Q: Which surface of the target, a YCII-related domain-containing protein from bacteria, does this antibody Fv cover? Here are the sequences, numbered sequentially along each chain.
Target: MKKYLVLYRSEAALSGMTVSEMFARSTPEQMEAGMGAWRAWHEKCGGAVVDLGAPLDKSTAVAAGSEAPSKTSITGYTLLQAGSLEEAVSLMKDHPHFRAPGASVQILECIAMPGM
Starting Fv, heavy and light chains: VH: QVQLTESGPGLVAPSQSLSITCTVSGFSLTDYAVHWVRQPPGKGLEWLVVITYDDIKRYNSALKSRLSISKDNSKSQVFLKMNSLQTDDTAMYYCARDLSFDYWGQGTTLTVSS VL: DIELTQSPATLSVTPGDSVSLSCRASQSVIFFLHWYQQKSHESPRLLIKYDNTRESGIPSRFSGSGSGTDFTLSINSVETEDFGMYFCQQVYYSLLTFGGGTKLEIK

Modelled complex:
Amino acid sequence: MKKYLVLYRSEAALSGMTVSEMFARSTPEQMEAGMGAWRAWHEKCGGAVVDLGAPLDKSTAVAAGSEAPSKTSITGYTLLQAGSLEEAVSLMKDHPHFRAPGASVQILECIAMPGM
Amino acid sequence: QVQLTESGPGLVAPSQSLSITCTVSGFSLTDYAVHWVRQPPGKGLEWLVVITYDDIKRYNSALKSRLSISKDNSKSQVFLKMNSLQTDDTAMYYCARDLSFDYWGQGTTLTVSS
Amino acid sequence: DIELTQSPATLSVTPGDSVSLSCRASQSVIFFLHWYQQKSHESPRLLIKYDNTRESGIPSRFSGSGSGTDFTLSINSVETEDFGMYFCQQVYYSLLTFGGGTKLEIK
Repeated sequence: MKKYLVLYRSEAALSGMTVSEMFARSTPEQMEAGMGAWRAWHEKCGGAVVDLGAPLDKSTAVAAGSEAPSKTSITGYTLLQAGSLEEAVSLMKDHPHFRAPGASVQILECIAMPGM
Repeated sequence: QVQLTESGPGLVAPSQSLSITCTVSGFSLTDYAVHWVRQPPGKGLEWLVVITYDDIKRYNSALKSRLSISKDNSKSQVFLKMNSLQTDDTAMYYCARDLSFDYWGQGTTLTVSS
Repeated sequence: DIELTQSPATLSVTPGDSVSLSCRASQSVIFFLHWYQQKSHESPRLLIKYDNTRESGIPSRFSGSGSGTDFTLSINSVETEDFGMYFCQQVYYSLLTFGGGTKLEIK
């Protein structure tokens, strides 16, 4: 089994509709519908979800000798385990995140640090 | 000062291809998405395509087979291509910034005529 | 596809009147709806983003309200510069769509 980092992305986050803003403007009914869809997906995946993750908001870019607020389309993460990248991709099929405007995901294979 | 400027051929014969350029200033294409929208004379607006800062591309599904989009971040240019033009592709073509469409170019007219 | 139906198609008013323009979506777009003004021979201008957030530089007489499927653009005390076309747009679904527009004209 390998681990895969899923990065959730949204075009709306770049235009000022951050996750915090989305939560602030959502009704209790809208919040429950969204959480329910994520809960159903989590149950469907079962043990493949290592860490359901968290919504992500504020970002800062840091380089040698500098830092500044930055823009990102990344709105959250999840950590999966699967036998292959193909299996991890199939787990994301029909994920509730794809209902969001300009939604996409990026899936990265986590690899072991050699001889560290 | 944020600006977008469209440039294109103006008049094109049916069955030919369109190439339109959106040149931007006052912001970086590494920070913002650019959308293309068209408006036939005296009619409403139709969204065509977007390219995001990280090169995700999304197309109006009715037109996807005829559209392509690309950009050159270093030249601050976004390129729209449309194949197999017909007379009903005659419209004003706009580029606009961001999912909020907060800045628009002045538009460039395309006429598709024999 | 999400259809946005704007009503009325034409609204004739005298400067100083207060008006409301309607946009109805065929399915819920939550609050992912923008409003634009377009004057003759000009590009569209963003007025309101995400239902009710007024864009910087837009006069306070413009306001947006609604959610789900029913949205309203209100203009309190119309000024002569406000005449023109008004469009709504949903940005919730992957295919972005615009309403057919409302023409605001002088009576």

A: It covers a mostly helical face with charged, polar and greasy patches. The heavy chain sits over target E11, R9, L14, S15, S73 and K71. The light chain covers target M17, M22, R25 and P101. In the starting model, heavy D54 and R58 form salt bridges with target R9 and E11, while light F31 and F32 pack on the methionines. Every structure and every binding effect discussed here is computed; none has been measured.

Q: Trial 1 makes four replacements: heavy T52A + heavy Y53E + heavy R58P, all in CDR-H2, and light N52I in CDR-L2. How do they fare?

A: Together they are predicted to be deleterious, so the starting design remains the incumbent. Before, heavy Y53 hydrogen-bonds to target R9 and S73 and packs on L14, heavy R58 pairs with E11, and light N52 hydrogen-bonds to R25. Heavy T52 makes only slight contact with E11. The variant's interface is not modelled reliably. One plausible factor is that I52 has no polar side chain to offer R25, but the four effects can't be separated.

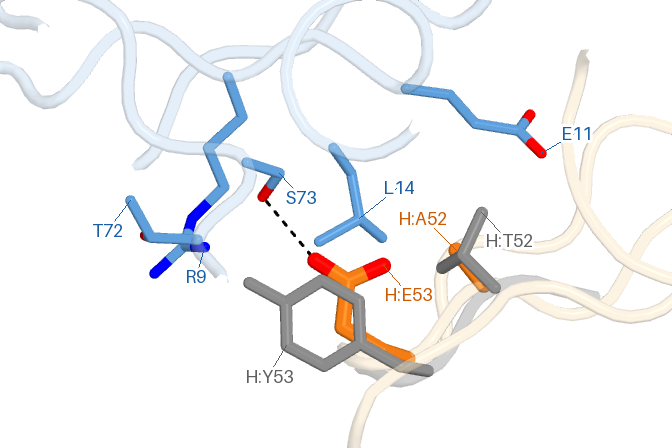
Heavy Y53E and T52A near target R9, E11, L14, T72 and S73, with the old side chains gray, the new ones orange and the target's residues blue. Dashes in these pictures mark polar contacts in a single prediction; the description keeps to bonds found in a majority of the models.

Q: Trial 2 combines heavy A33S in CDR-H1 with light Y50W in CDR-L2 and light Y92F + L96P in CDR-L3. What is the verdict?

A: The set is predicted to be beneficial and becomes the incumbent. Heavy A33 only packs on target E11, whereas S33 hydrogen-bonds to it. Light W50 gives up the tyrosine's hydrogen bond to S15 but still packs on S15 and M17. Light F92 keeps its packing on P101, and position 96 has no steady contact either way. Heavy D98 and L99 also gain hydrogen bonds to S15. The added polarity at heavy 33 probably suits E11, though its share of the gain is unknown.

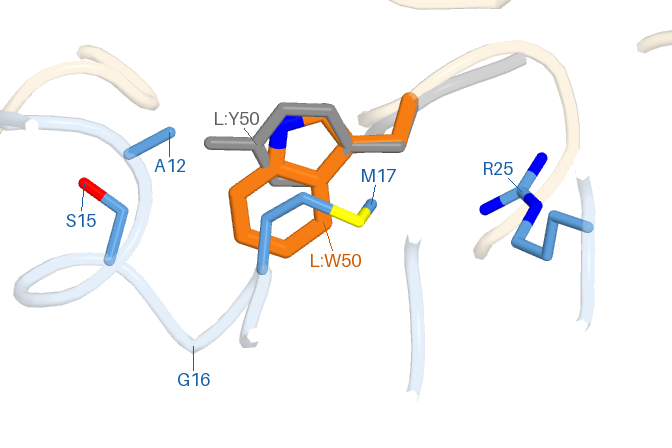
Light Y50W beside target A12, S15, G16, M17 and R25.

Q: Trial 3 is heavy H35K alone, in CDR-H1. Does a positive charge help there?

A: It is predicted to be neutral, and the incumbent stays. H35 hydrogen-bonds to target E11; K35 forms a salt bridge with it instead. Meanwhile, heavy D54 loses its salt bridge with R9. Perhaps one charge pairing simply offsets the other.

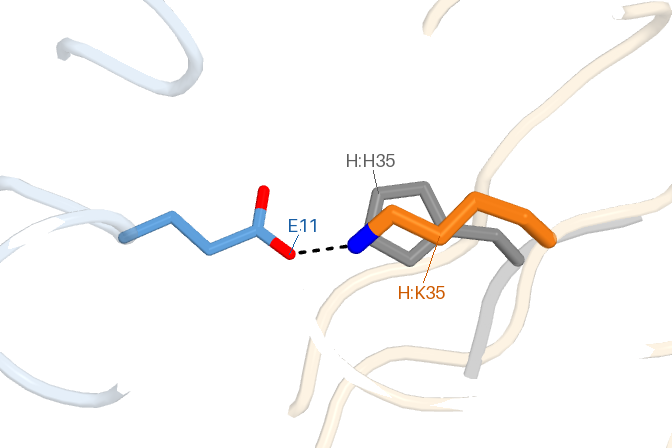
Heavy H35K facing target E11.

Q: Trial 4 tests heavy D31I + heavy Y32K in CDR-H1, light I30T in CDR-L1 and light V91P in CDR-L3. What happens?

A: The calculation disfavors this group, and the incumbent is unchanged. Heavy Y32 hydrogen-bonds to target K71, while light I30 and V91 lightly touch Q30 and P101. Heavy D31 has no steady contact. No trustworthy arrangement emerges for the replacements. K32 would bring a positive charge towards the positive K71, a likely but unproven contributor within a set of four.

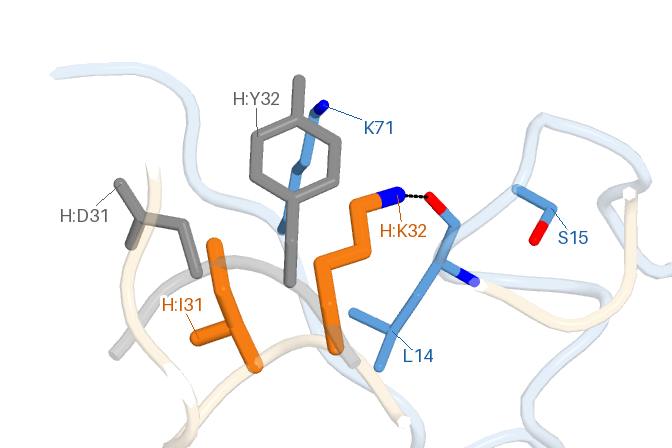
Heavy Y32K and D31I near target L14, S15 and K71.

Q: Trial 5 is heavy D98N, in CDR-H3. Does the charge matter?

A: Apparently not much: the replacement is predicted to make no real difference, and D98 stays in the incumbent. D98 hydrogen-bonds to target S15 and packs on it; N98 keeps the bond without the packing. Heavy S100 and light W50 gain contacts around S15 and A12. Since S15 is uncharged, a polar side chain may be enough here.

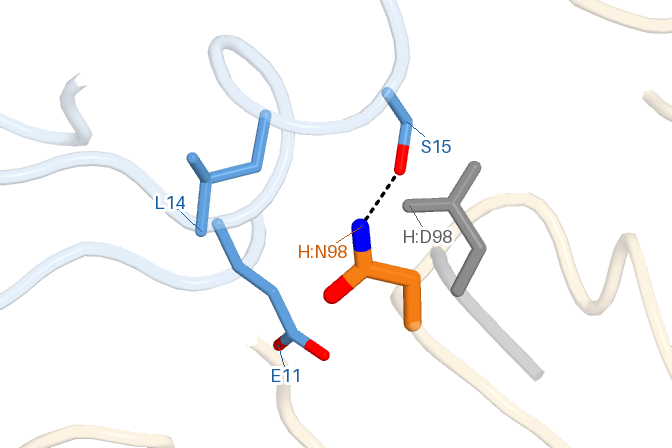
Heavy D98N near target E11, L14 and S15.

Q: Trial 6 is light V91I, a slightly larger greasy side chain in CDR-L3. Is it an advance?

A: No, it is predicted to be neutral, so V91 is kept. V91 only grazes target P101, while I91 packs on it, and light F92 now packs on R99. Against that, heavy L99 loses its backbone hydrogen bond to S15. The extra greasy contact may be cancelled by that loss.

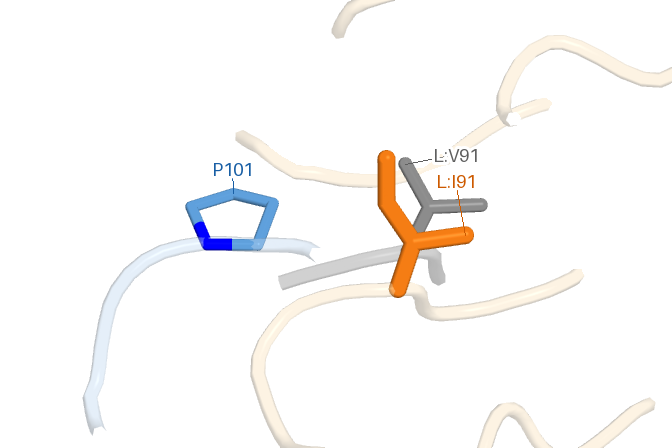
Light V91I beside target P101.

Q: Trial 7 pairs light F31P in CDR-L1 with light Y93D in CDR-L3. Can the interface spare two aromatics?

A: The calculation favors the pair, which enters the incumbent. P31 still packs on target M17, M22 and R25, as F31 did, and position 93 has no steady contact before or after. Light T53 gains a hydrogen bond to R25, but heavy D54 loses its salt bridge with R9 and light F92 its packing on P101. These mixed changes don't explain the improvement, and neither replacement can be credited alone.

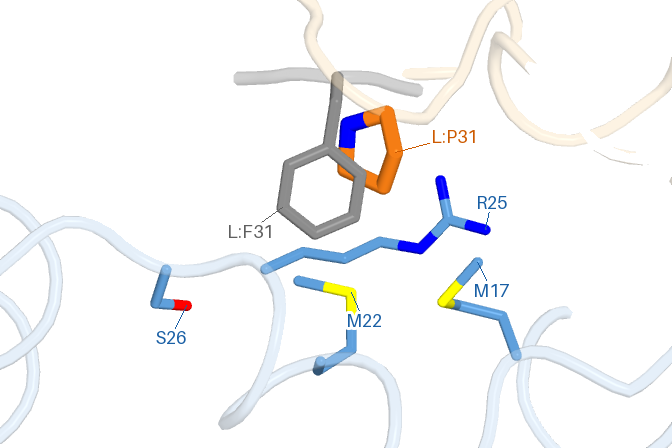
Light F31P near target M17, M22, R25 and S26.

Q: Trial 8 takes heavy I56V in CDR-H2 together with light F32M in CDR-L1, W50Y in CDR-L2 and F92I in CDR-L3. What does it do?

A: It is predicted to be strongly deleterious, and the incumbent stands. Light F32 packs on target M17, M22 and P101; light W50 packs on A12, S15 and M17. Heavy I56 and light F92 make only slight contacts. The new interface can't be placed with confidence. Reduced aromatic surface over M17 at light 32 and 50 may be part of the cause, but the trial doesn't isolate it.

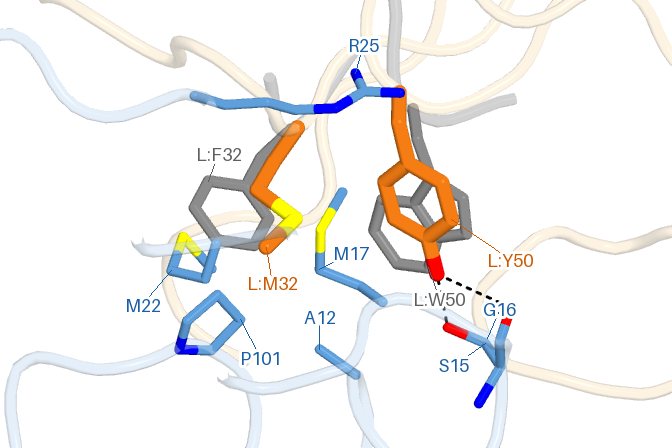
Light W50Y and F32M near target A12, S15, G16, M17, M22, R25 and P101.

Q: Trial 9 is heavy R58A, which removes the CDR-H2 partner of target E11. What follows?

A: The replacement is predicted to be beneficial and joins the incumbent. A58 loses the salt bridge and touches nothing steadily. Yet heavy S33 now packs on E11, heavy L99 gains a backbone hydrogen bond to it, and heavy I56 packs on S104. A few light-chain contacts with M22, P101 and R25 disappear. The smaller alanine may leave room for its neighbors to settle around E11.

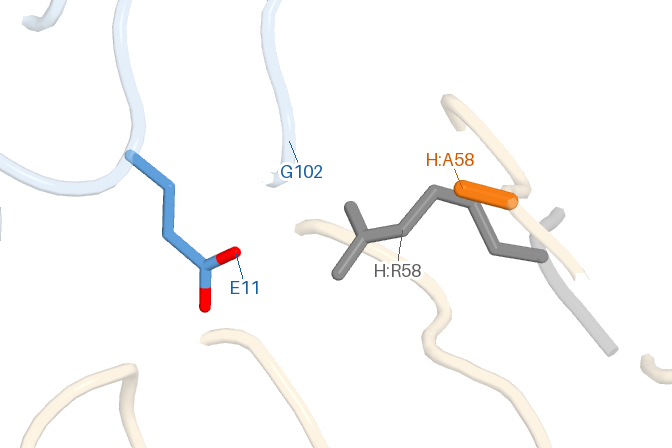
Heavy R58A near target E11 and G102.

Q: Trial 10 combines heavy S33Y in CDR-H1, heavy L99T in CDR-H3 and light I30T in CDR-L1. How does it compare?

A: Far less well: the calculation strongly disfavors it, and the incumbent is retained. S33 hydrogen-bonds to target E11, L99 packs on E11, A12 and P101, and the backbone of light I30 hydrogen-bonds to Q30. None of these contacts can be confirmed in the variant. Tyrosine may be too bulky for the space S33 occupies, although three effects are mixed here.

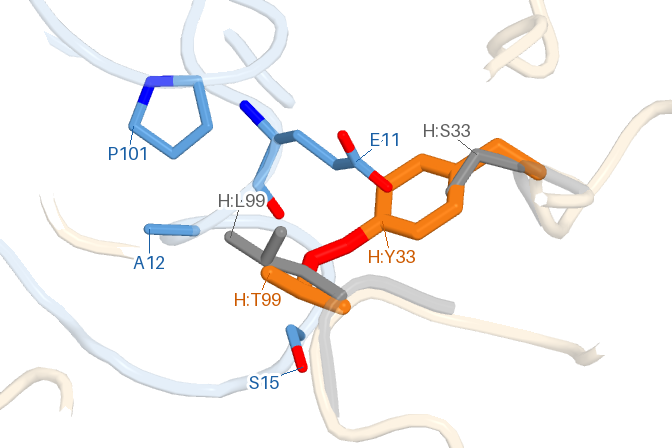
Heavy L99T and S33Y laid onto the earlier design's pose, near target E11, A12, S15 and P101.

Q: Trial 11 makes heavy H35P in CDR-H1, heavy D54N in CDR-H2 and light D51Q in CDR-L2. What is predicted?

A: A strongly deleterious effect, leaving the incumbent as it is. Heavy H35 hydrogen-bonds to target E11, light D51 forms a salt bridge with R25, and heavy D54 lies close to R9 and S104. The model gives no dependable view of the new contacts. Q51 lacks the negative charge that pairs with R25, which probably hurts, but its share is unknown.

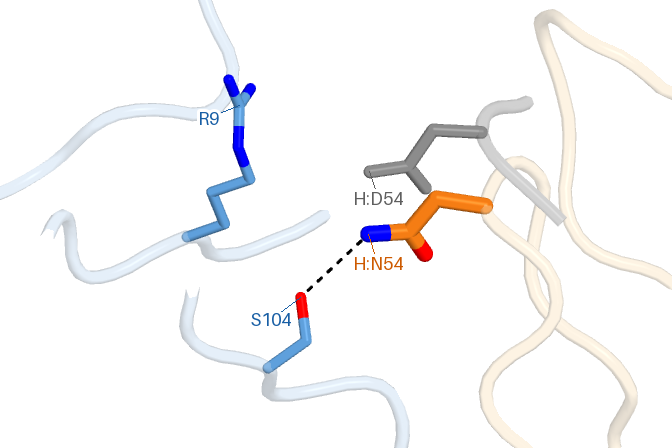
Heavy D54N near target R9 and S104.

Q: Trial 12 pairs heavy Y53F in CDR-H2 with light S28D in CDR-L1. Is Y53's hydroxyl needed?

A: The pair is predicted to be deleterious, so both original residues stay in the incumbent. F53 still packs on target L14 and S73 but loses the hydrogen bonds to R9 and S73. D28 keeps S28's hydrogen bond and packing with Q30. The missing hydroxyl is the visible change, but it can't be blamed with certainty.

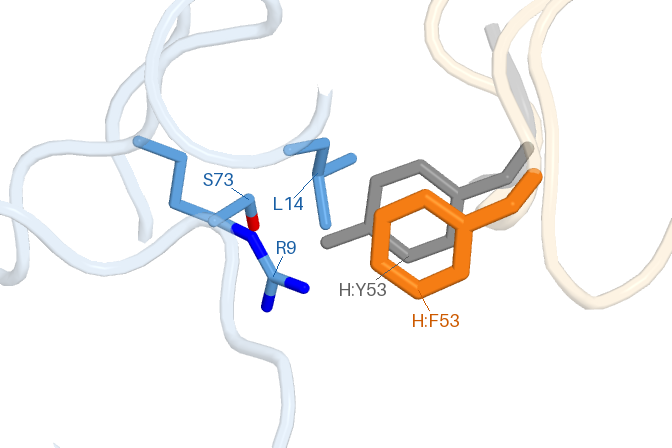
Heavy Y53F near target R9, L14 and S73.

Q: Trial 13 changes heavy L99Y in CDR-H3, light S28G + P31V in CDR-L1 and light V91F in CDR-L3. Does the interface tolerate this?

A: Not according to the prediction, which is strongly deleterious; the incumbent holds. Heavy L99 packs on target E11, A12 and P101, light S28 bonds to Q30, and light P31 packs on M17 and R25. Light V91 hardly reaches P101. The variant's contacts are too uncertain to read. Tyrosine is larger and more polar than leucine, so it may fit poorly at heavy 99, but three other replacements accompany it.

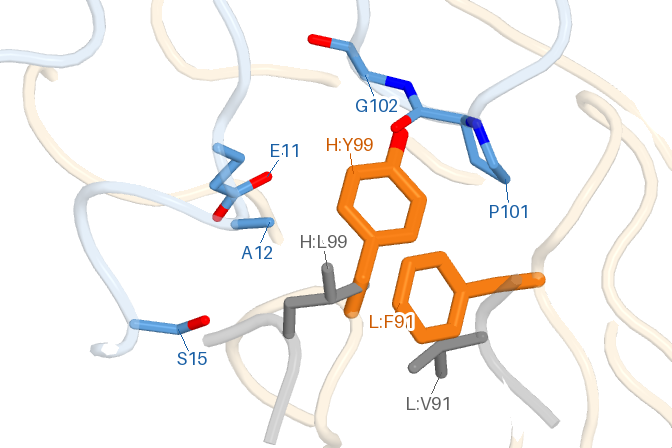
Heavy L99Y and light V91F near target E11, A12, S15, P101 and G102.

Q: Trial 14 is light L95P, in CDR-L3. Can a residue with no steady target contact matter?

A: Yes: it is predicted to be strongly beneficial and is carried into the incumbent. P95 makes no steady contact either, so the effect looks indirect. Light D93 now forms a salt bridge with target R99, heavy D54 regains one with R9, and light P96 packs on P101. The restored pairing of opposite charges is a likely reason.

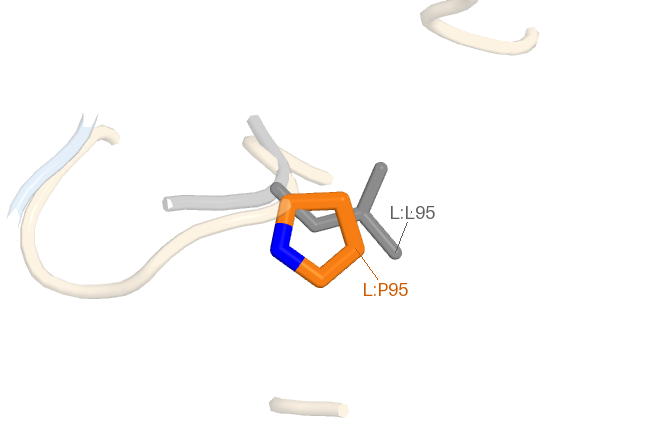
Light L95P, with no target residue close enough to be drawn.

Q: Trial 15 replaces heavy Y53T in CDR-H2, heavy F101M in CDR-H3 and light F92M in CDR-L3. What is the result?

A: The trio is predicted to be beneficial and becomes the incumbent. T53 only skims target L14, losing Y53's packing and its hydrogen bond to S73. Light M92 keeps the same light contacts with Q30, R99, A100 and P101, and heavy 101 touches nothing steadily. Heavy T52 now packs on E11, but heavy S33 loses packing there and H35 its hydrogen bond. The contacts don't account for the gain.

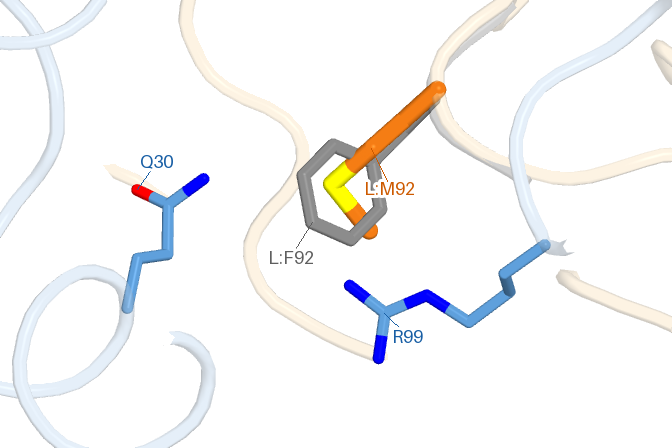
Light F92M near target Q30 and R99.

Q: Trial 16 is heavy D54E, in CDR-H2. Does a longer acid reach R9 better?

A: It is predicted to be neutral, so D54 remains. E54 keeps the salt bridge with target R9, packs on it and adds a hydrogen bond to S73. It also brings a negative charge close to E11, and that repulsion may cancel the gains.

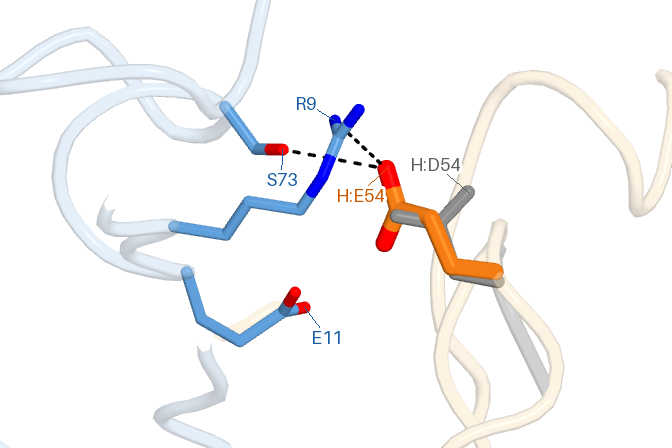
Heavy D54E near target R9, E11 and S73.

Q: Which design is best overall?

A: The incumbent from trial 15, predicted to be far better than the start.
Final Fv, heavy and light chains: VH: QVQLTESGPGLVAPSQSLSITCTVSGFSLTDYSVHWVRQPPGKGLEWLVVITTDDIKAYNSALKSRLSISKDNSKSQVFLKMNSLQTDDTAMYYCARDLSMDYWGQGTTLTVSS VL: DIELTQSPATLSVTPGDSVSLSCRASQSVIPFLHWYQQKSHESPRLLIKWDNTRESGIPSRFSGSGSGTDFTLSINSVETEDFGMYFCQQVMDSPPTFGGGTKLEIK

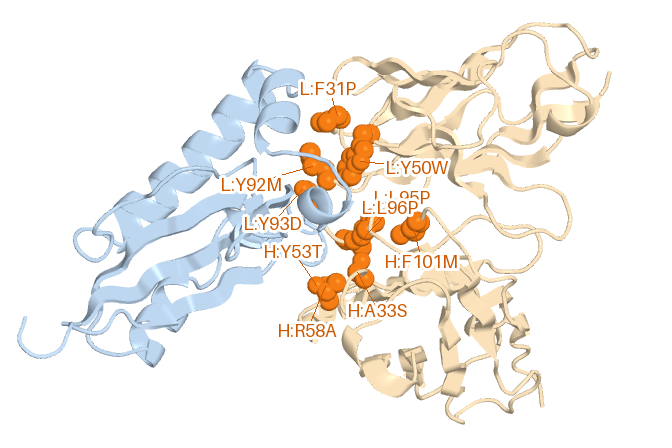
The whole final complex, with the target pale blue, the binder pale orange and the side chains that differ from the start shown as orange spheres.

Q: So what does this target want from a binder?

A: On the heavy chain, the predictions favor a small polar residue at 33 and leucine at 99 around target E11, an acid at 54 for R9, and a polar residue at 98 for S15. Aspartate and glutamate do equally well at 54. Position 58 is the clearest lesson: alanine beats arginine, despite the lost salt bridge.

On the light chain, they favor tryptophan at 50 and phenylalanine at 32 over M17, D51 opposite R25, and S28 beside Q30. D93 can pair with R99, and proline at 95 helps without steady contact.

What to avoid is less certain, because most losing replacements came in groups. The warnings are against bulk at heavy 33, swapping leucine at heavy 99, losing the acid at light 51, and lysine at heavy 32 near K71. Heavy 53 stays unresolved: phenylalanine appears in a losing pair, threonine in a winning trio. A contact count alone would mislead here, since some predicted gains come with contacts lost.